A phenylalanine, the second of an adjacent pair, stands out in this mostly helical site on a YdcH family protein from an Alphaproteobacteria bacterium. The binder is an antibody Fv. All structures are modelled, and every effect on binding comes from a computed interface score rather than an experiment.

Target: MADTELKSSQNSRLQALRNRHTDLSNQIEEAHRSPSTTDFFLRQLKKQKLIVKEEIHRIRESGTATA

Starting design: VH: QVQLQESGPGLVKPSETLSLTCTVSGGSVTESFYGWGWIRQPPGKGLEWIGSISYSGITLYNPSLKSRVTISVDTSKNQFSLKMNSMTAADTAVYYCARSFSFVLRSYNEAVFLNIDYWGQGTLVTVSS VL: QSALTQPPSVSGAPGQRVAISCTGSSANIGAGTTVHWYQQLPRTAPKLLIYGERSRASGVPDRFSGSQSGTSASLVITGLQPEDEADYFCQSVEYLLNRWVFGTGTKVTVL

Predicted complex (target, then binder):
Amino acid sequence: MADTELKSSQNSRLQALRNRHTDLSNQIEEAHRSPSTTDFFLRQLKKQKLIVKEEIHRIRESGTATA
Amino acid sequence: QVQLQESGPGLVKPSETLSLTCTVSGGSVTESFYGWGWIRQPPGKGLEWIGSISYSGITLYNPSLKSRVTISVDTSKNQFSLKMNSMTAADTAVYYCARSFSFVLRSYNEAVFLNIDYWGQGTLVTVSS
Amino acid sequence: QSALTQPPSVSGAPGQRVAISCTGSSANIGAGTTVHWYQQLPRTAPKLLIYGERSRASGVPDRFSGSQSGTSASLVITGLQPEDEADYFCQSVEYLLNRWVFGTGTKVTVL
């Protein structure tokens, strides 16, 4: 019971992180099309996306979020 | 060149509502990838984020203040505003409006606010009988 | 876990090097969120000094540099000048909650 609930909670967190990663990818594409976008802003978006990717990897490597 | 100017009363009585407005010039409150925030600084103390509103109208508030804070935008006047209920002496501070970079996370209708690039000059609000 | 911790004050003579620490947690800097720095001259509004860990804002001299590692960040001022006497605040974001977190502030005194 508790192990199943923990795995379900970790899977929900992983799905939220994957959605965030996808949302950031879409924002980067949208920013590329905007004439007011600076290189600095694009680098900030890419940094945010990398942070999410590293968090996903950390969770998967800990073995607590096996799907 | 973007400029921000706070306006509103400098004196508020305890239990009353503070209303502040920030007028934006040299840019638009609806411009994509910007957010608009309020930060306060009690005299001689540090900075406390109050809340922000994105170019898309999504708000995010400091949880400790959320129950009594509303931030809104008036696009026709190119302004954004802070309303804070139930003021006490602990709310005496210089109040700043600010522009930040912002983006939207569409899956959950969330906004993220990054660094501030322009600050207003600040307005002192004193809460006193 | 709420505020980023900074020393209340640091001091140095003109020409010296000072460093300001900004200590967070696994929920912010330790998650890899970037740190920004603001300078507040006496009786003025803050202004952006360093963004995205180490990028200098327009007009900021290269004697200001930023870095971050682990759960901490640092602002270094080399060649300290009298006009550097100010309060300095770091700022980051609580990961996943998207909440801004400011540092407690550091007063730099030029001797």

Antibody residues are marked HC (heavy chain) or LC (light chain) and numbered sequentially along each chain; unmarked residues are the target's. Initially, HC CDR3 reaches from Ala16 to Gln48, and HC Phe33, Phe101 and Leu114 surround that phenylalanine, the target's Phe41. Each step modifies the parent sequence, the best design so far.

The first step substitutes HC Phe103 to Tyr and LC His36 to Arg. The phenylalanine lies against Leu24, Gln27, Leu45 and Gln48, while the histidine grazes Gln44. Predicted binding is much weaker. No reliable pose emerges; a hydroxyl may suit the leucine-lined patch poorly, though the arginine could also be responsible.

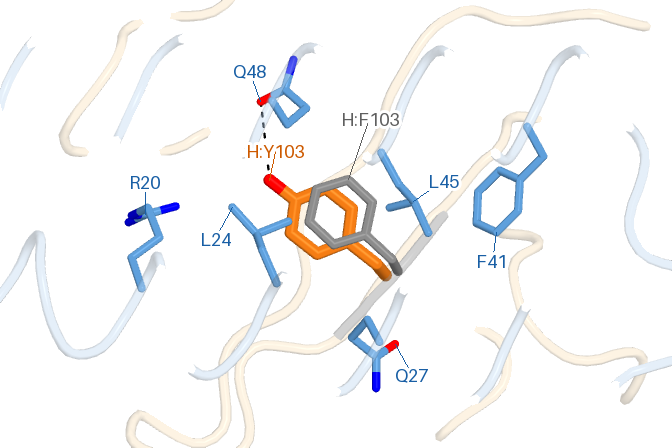
HC Phe103 to Tyr near Leu24, Leu45 and Gln48, with the old side chain gray, the new orange and target residues blue. Each close-up shows one of several predicted models, with close polar atoms joined by dashes; the description keeps to bonds found in a majority of the models.

Next come HC Leu105 to Val, at a contact with Arg20, Asp23 and Leu24, and LC Tyr95 to Phe, against Ile51. The pair is predicted to be severely damaging. The complex cannot be modelled confidently, leaving the cause unclear.

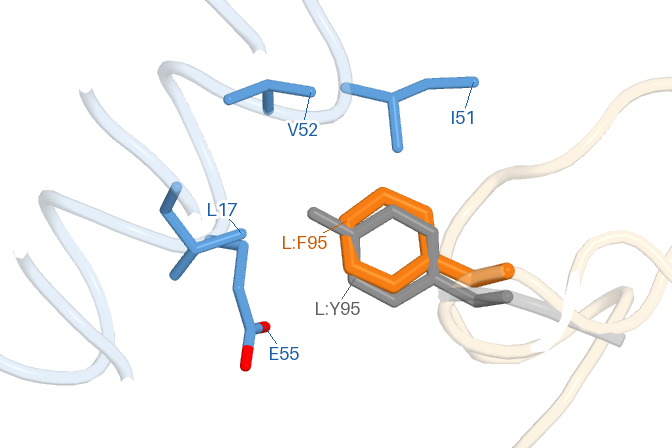
LC Tyr95 to Phe near Ile51 and Glu55, with the variant laid onto the earlier pose.

HC Arg106 to Pro replaces a residue with a backbone hydrogen bond to Asp23 and a salt bridge to Glu30, while LC Ala31 to Leu enlarges one that brushes Ile51. This variant is superior by the score and becomes the parent sequence. Proline rests on Asp23, and leucine lightly touches Gln48 and Ile51. Loop stiffening may outweigh the lost polar bonds.

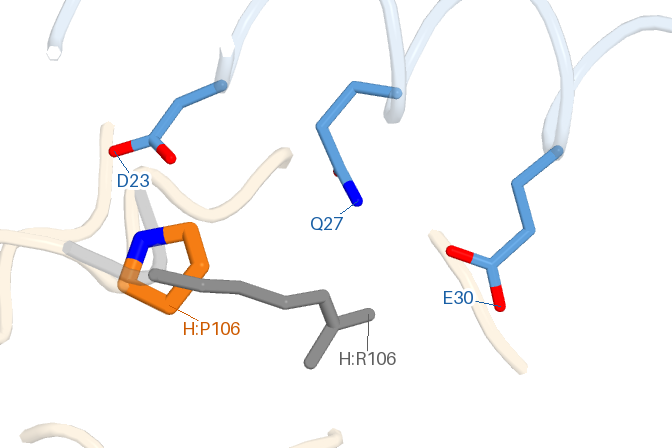
HC Arg106 to Pro near Asp23 and Glu30.

HC Asn115 to Thr and LC Thr33 to Gln alter marginal contacts with Phe40 and Gln44, respectively. The step is predicted to be neutral. Threonine packs against Phe40 and hydrogen-bonds to Gln44, and glutamine skims Ile51, without evident net benefit.

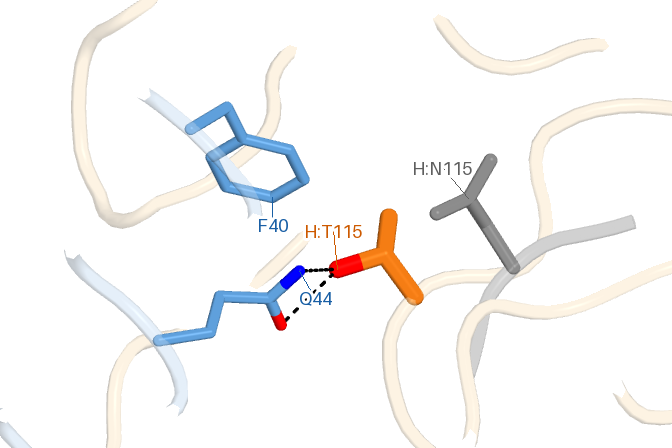
HC Asn115 to Thr beside Phe40 and Gln44.

HC Pro106 to Leu, over Asp23, accompanies LC Thr34 to Ser, which trims a residue lightly touching Phe40, Gln44 and Lys47. These substitutions are predicted to impair binding. Leucine restores the backbone bond to Asp23, but serine brushes only Gln44. Lost rigidity or reduced surface coverage could account for this.

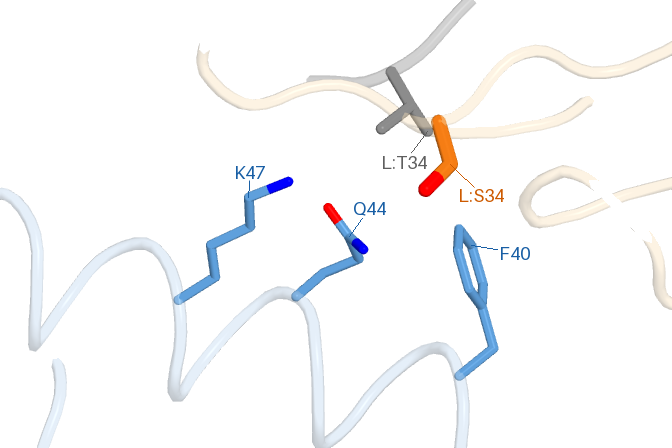
LC Thr34 to Ser near Phe40, Gln44 and Lys47.

The next step combines HC Phe101 to His, HC Val104 to Ile and LC Tyr95 to Phe. The old residues respectively touch Phe41, bond to Gln27 through the backbone, and meet Ile51 while hydrogen-bonding to Glu55. Predicted binding is stronger, and all three carry forward. The HC contacts persist, while LC Phe95 lies against Leu17, Ile51, Val52 and Glu55. HC Ser107 gains packing on Asn19, and LC Leu96 on Leu17. Shedding the hydroxyl may seat the ring better on this hydrophobic patch, although its contribution is not isolated.

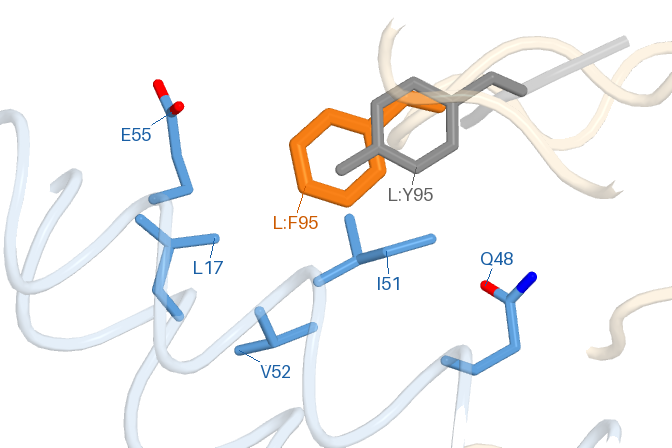
LC Tyr95 to Phe among Leu17, Ile51, Val52 and Glu55.

LC Thr33 to His changes a faint contact with Gln48, and LC Leu96 to Asp replaces a residue covering Leu17 and Arg20. Both together are predicted to be tolerated, without gain. Histidine bonds to Gln48 and meets Ile51, and aspartate pairs with Arg13. These additions may merely offset lost packing, including that of HC Ser107 on Asn19 and LC Phe95 on Glu55.

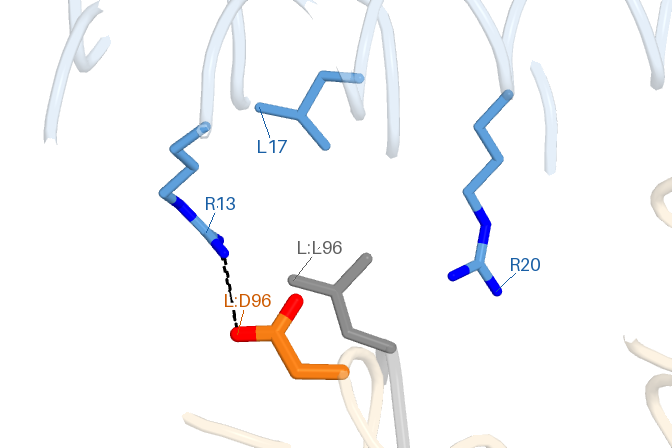
LC Leu96 to Asp near Arg13, Leu17 and Arg20.

LC Tyr51 to Arg alters a framework contact with Phe40, and LC Asn98 to Leu replaces a hydrogen-bond partner of Arg20. The result is inferior by the score. Both new residues touch the same partners, but the hydrogen bond disappears, as does LC Leu96's packing on Leu17 and Arg20. Arg20 may prefer a polar neighbor here.

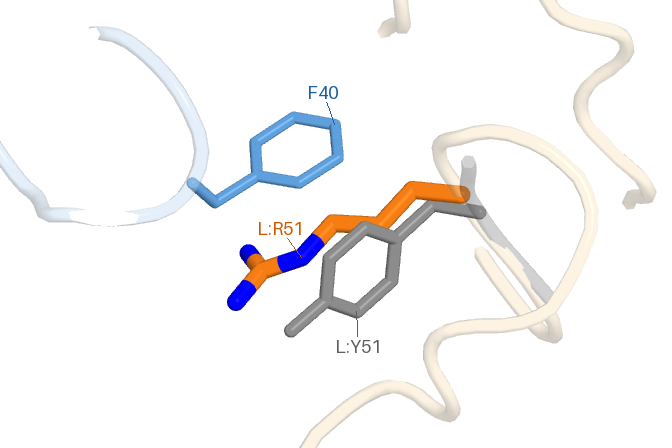
LC Tyr51 to Arg beside Phe40.

HC Leu105 to Thr and HC Leu114 to Val shorten side chains that cover Arg20 and Asp23, and Phe41 and Gln44, respectively. The combination is predicted to be highly deleterious. No dependable pose results. Since LC Phe95 is compatible with a favorable design, suspicion here and in the second step falls on shortening HC Leu105.

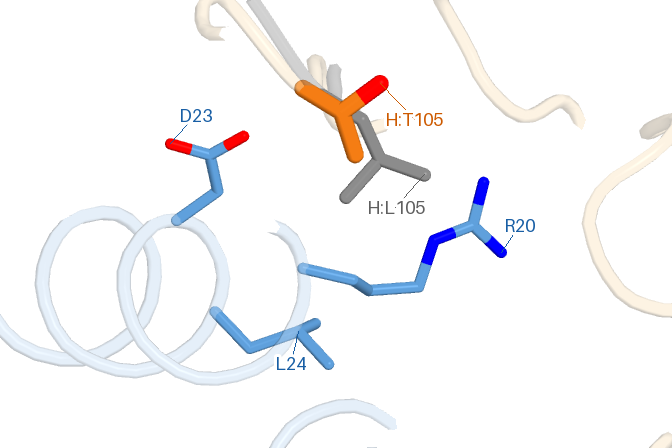
HC Leu105 to Thr near Arg20, Asp23 and Leu24.

HC Pro106 to Met, LC Gly32 to Arg and LC Gly52 to Leu change a contact with Asp23 and slight ones with Ile51 and Phe40. Predicted binding is essentially unchanged. Methionine's backbone bonds to Asp23, leucine meets Gln44, and HC Asn115 bonds to Gln44. Arginine pairs with Glu55 but approaches Arg58; that repulsion, and HC Tyr108 leaving Ala16, may cancel the gains.

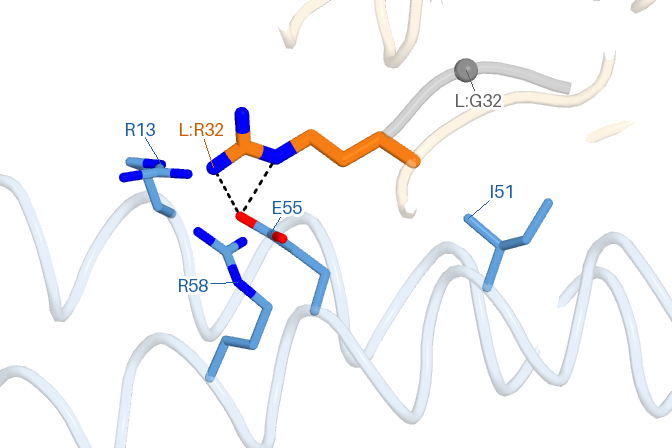
LC Gly32 to Arg near Glu55 and Arg58, with the old binder laid onto the new pose.

HC Phe33 to Ile replaces the ring against Glu30, Ala31 and Phe41, while HC Leu105 to Gly removes the side chain over Arg20 and Asp23. By the score, this design is far inferior. Its pose is unresolved, again consistent with a need for leucine's reach, though losing the ring may also matter.

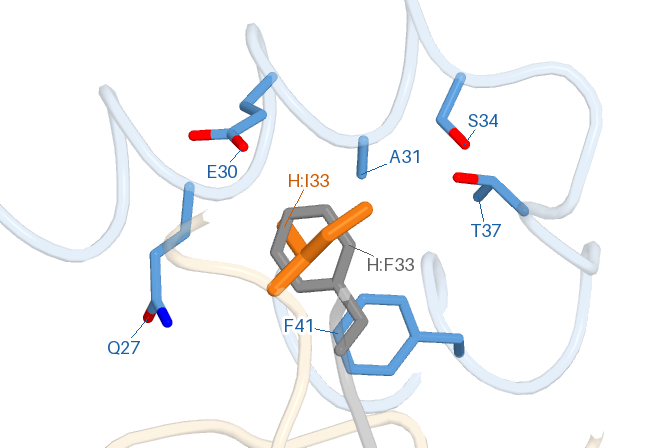
HC Phe33 to Ile near Glu30, Ala31 and Phe41.

HC Ser107 to Gly is paired with HC Tyr108 to Arg. Serine touches Asn19 and bonds to Asp23 through both backbone and hydroxyl; tyrosine covers Ala16 and Asn19, bonding to the latter. The step is predicted to impair binding greatly. Glycine keeps only the backbone bond, and arginine merely skims Ala16 and Asp23, suggesting the loop loses its grip on this helix.

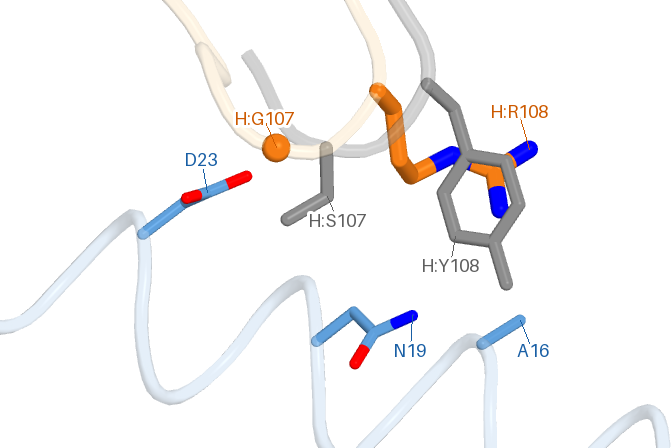
HC Ser107 to Gly and HC Tyr108 to Arg near Ala16, Asn19 and Asp23.

HC Phe103 to Ile and HC Leu114 to Phe alter contacts with Leu24, Leu45 and Gln48, and with Phe41 and Gln44, respectively. The exchange is predicted to be neutral. Isoleucine meets Gln27, Phe41 and Leu45, phenylalanine extends to Leu45, and HC Tyr34 reaches Ser36. The two size changes may compensate for each other.

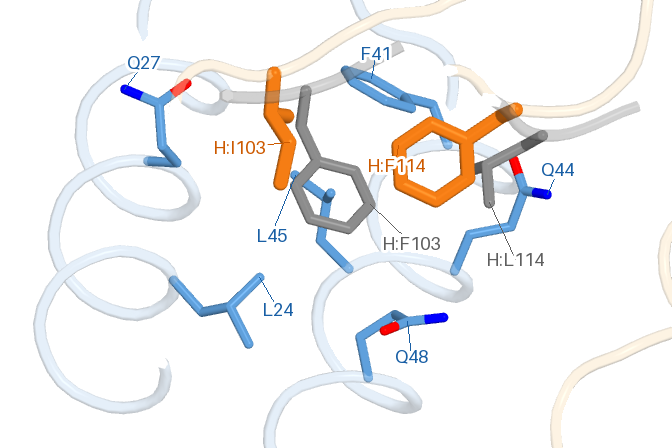
HC Phe103 to Ile and HC Leu114 to Phe around Phe41 and Leu45.

HC Ile104 to Ser changes the residue whose backbone bonds to Gln27, and LC Thr33 to Gly one that grazes Gln48. Predicted binding is weaker. The bond survives and glycine brushes Gln48 and Ile51, so contacts offer little explanation.

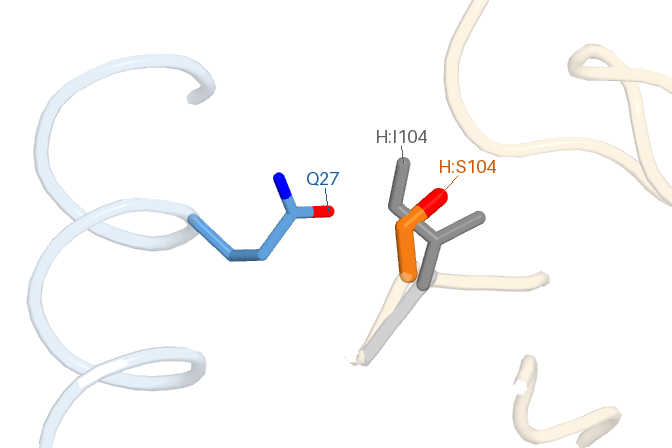
HC Ile104 to Ser beside Gln27.

HC Ser107 to Phe, at Asn19 and Asp23, comes with HC Leu114 to Tyr, at Phe41 and Gln44. They are predicted to be very damaging. Phenylalanine retains Asn19 and the backbone bond but, like glycine, lacks the side-chain bond to Asp23, a plausible shared cause. Tyrosine bonds to Gln48 but leaves Phe41, and LC Phe95 loses Glu55.

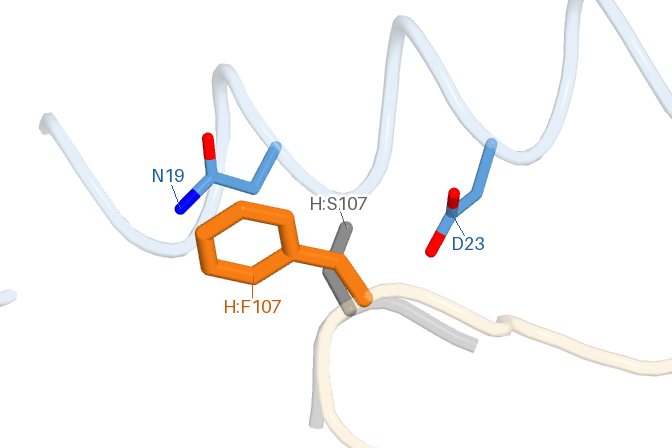
HC Ser107 to Phe beside Asn19 and Asp23.

LC Thr33 to Gln, at the faint Gln48 contact, is combined with LC Trp100 to Ile, which has no steady target contact. The pair is predicted to be advantageous and enters the parent sequence. Glutamine only brushes Ile51 and isoleucine makes no lasting contact, so the interface does not explain the gain.

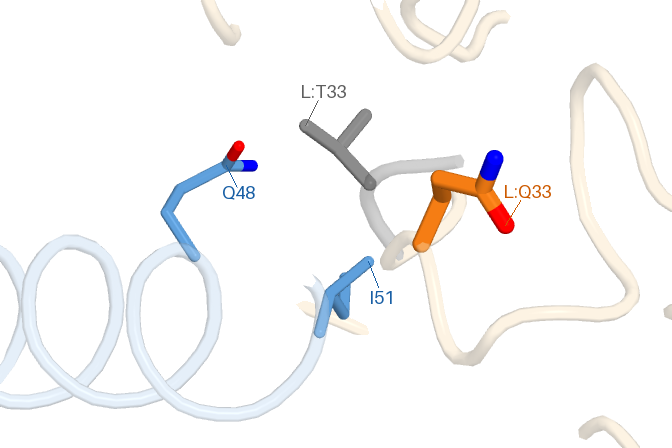
LC Thr33 to Gln near Gln48 and Ile51.

HC Phe33 to Leu, HC Ser102 to Trp and HC Tyr108 to Leu change the ring against Glu30, Ala31 and Phe41, a slight Phe41 contact, and the ring over Ala16 and Asn19. Predicted binding is far weaker. No trustworthy pose is obtained; losing either ring or adding tryptophan's bulk could be responsible.

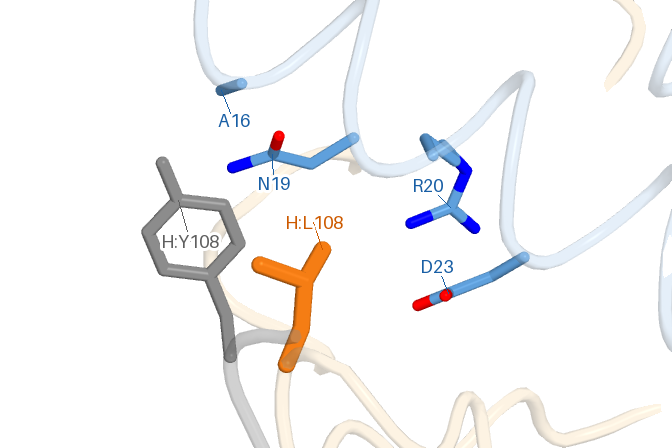
HC Tyr108 to Leu near Ala16 and Asn19.

LC Tyr51 to Trp and LC Asn98 to Ile replace the Phe40 contact and the hydrogen-bond partner of Arg20. This is predicted to be strongly deleterious. Tryptophan stays on Phe40, but isoleucine scarcely reaches Arg20 and LC Phe95 leaves Leu17. HC Leu105 gains Leu24, HC Leu114 gains Gln44, and HC Glu110 pairs with Arg20, apparently without compensating.

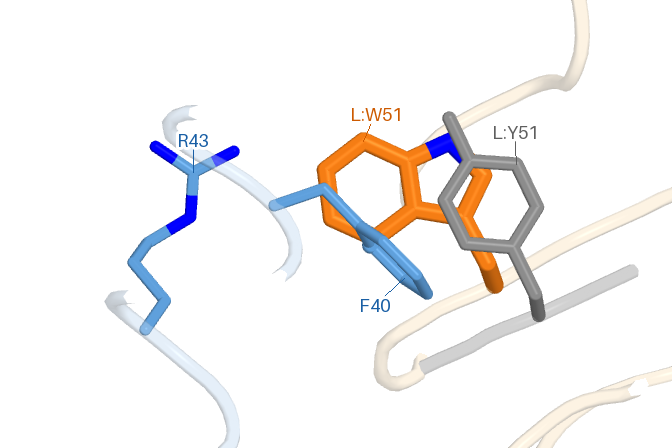
LC Tyr51 to Trp beside Phe40 and Arg43.

The best design carries HC His101, Ile104 and Pro106 with LC Leu31, Gln33, Phe95 and Ile100. It is far superior to the start by the score, and its modelled interface is moderately confident.

Final design: VH: QVQLQESGPGLVKPSETLSLTCTVSGGSVTESFYGWGWIRQPPGKGLEWIGSISYSGITLYNPSLKSRVTISVDTSKNQFSLKMNSMTAADTAVYYCARSHSFILPSYNEAVFLNIDYWGQGTLVTVSS VL: QSALTQPPSVSGAPGQRVAISCTGSSANIGLGQTVHWYQQLPRTAPKLLIYGERSRASGVPDRFSGSQSGTSASLVITGLQPEDEADYFCQSVEFLLNRIVFGTGTKVTVL

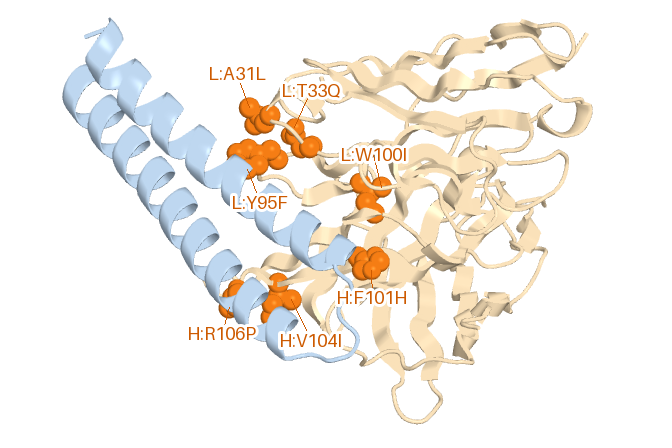
The final complex, with the target pale blue, the binder pale orange and side chains differing from the start as orange spheres.

The predictions favor a CDR3 with leucine at HC 105 over Arg20 and Asp23, serine at HC 107 bonding to Asp23, and tyrosine at HC 108 on Ala16 and Asn19. They also favor nonpolar side chains at HC 103 and 114 around Leu45 and Phe41, and phenylalanines at HC 33 by Phe41 and LC 95 on Leu17, Ile51 and Val52. Proline at HC 106 and isoleucine at HC 104 accompany gains. LC Tyr51 on Phe40 and LC Asn98 at Arg20 appear worth keeping, though they are only ever changed together.

Because substitutions come in groups, each preference is an inference. The predictions argue against shortening HC Leu105, removing the HC Ser107 hydroxyl, replacing the rings at HC 33 and 108, or adding hydroxyl-bearing rings at HC 103 and 114. Extra polar bonds at the rim bring no clear predicted benefit.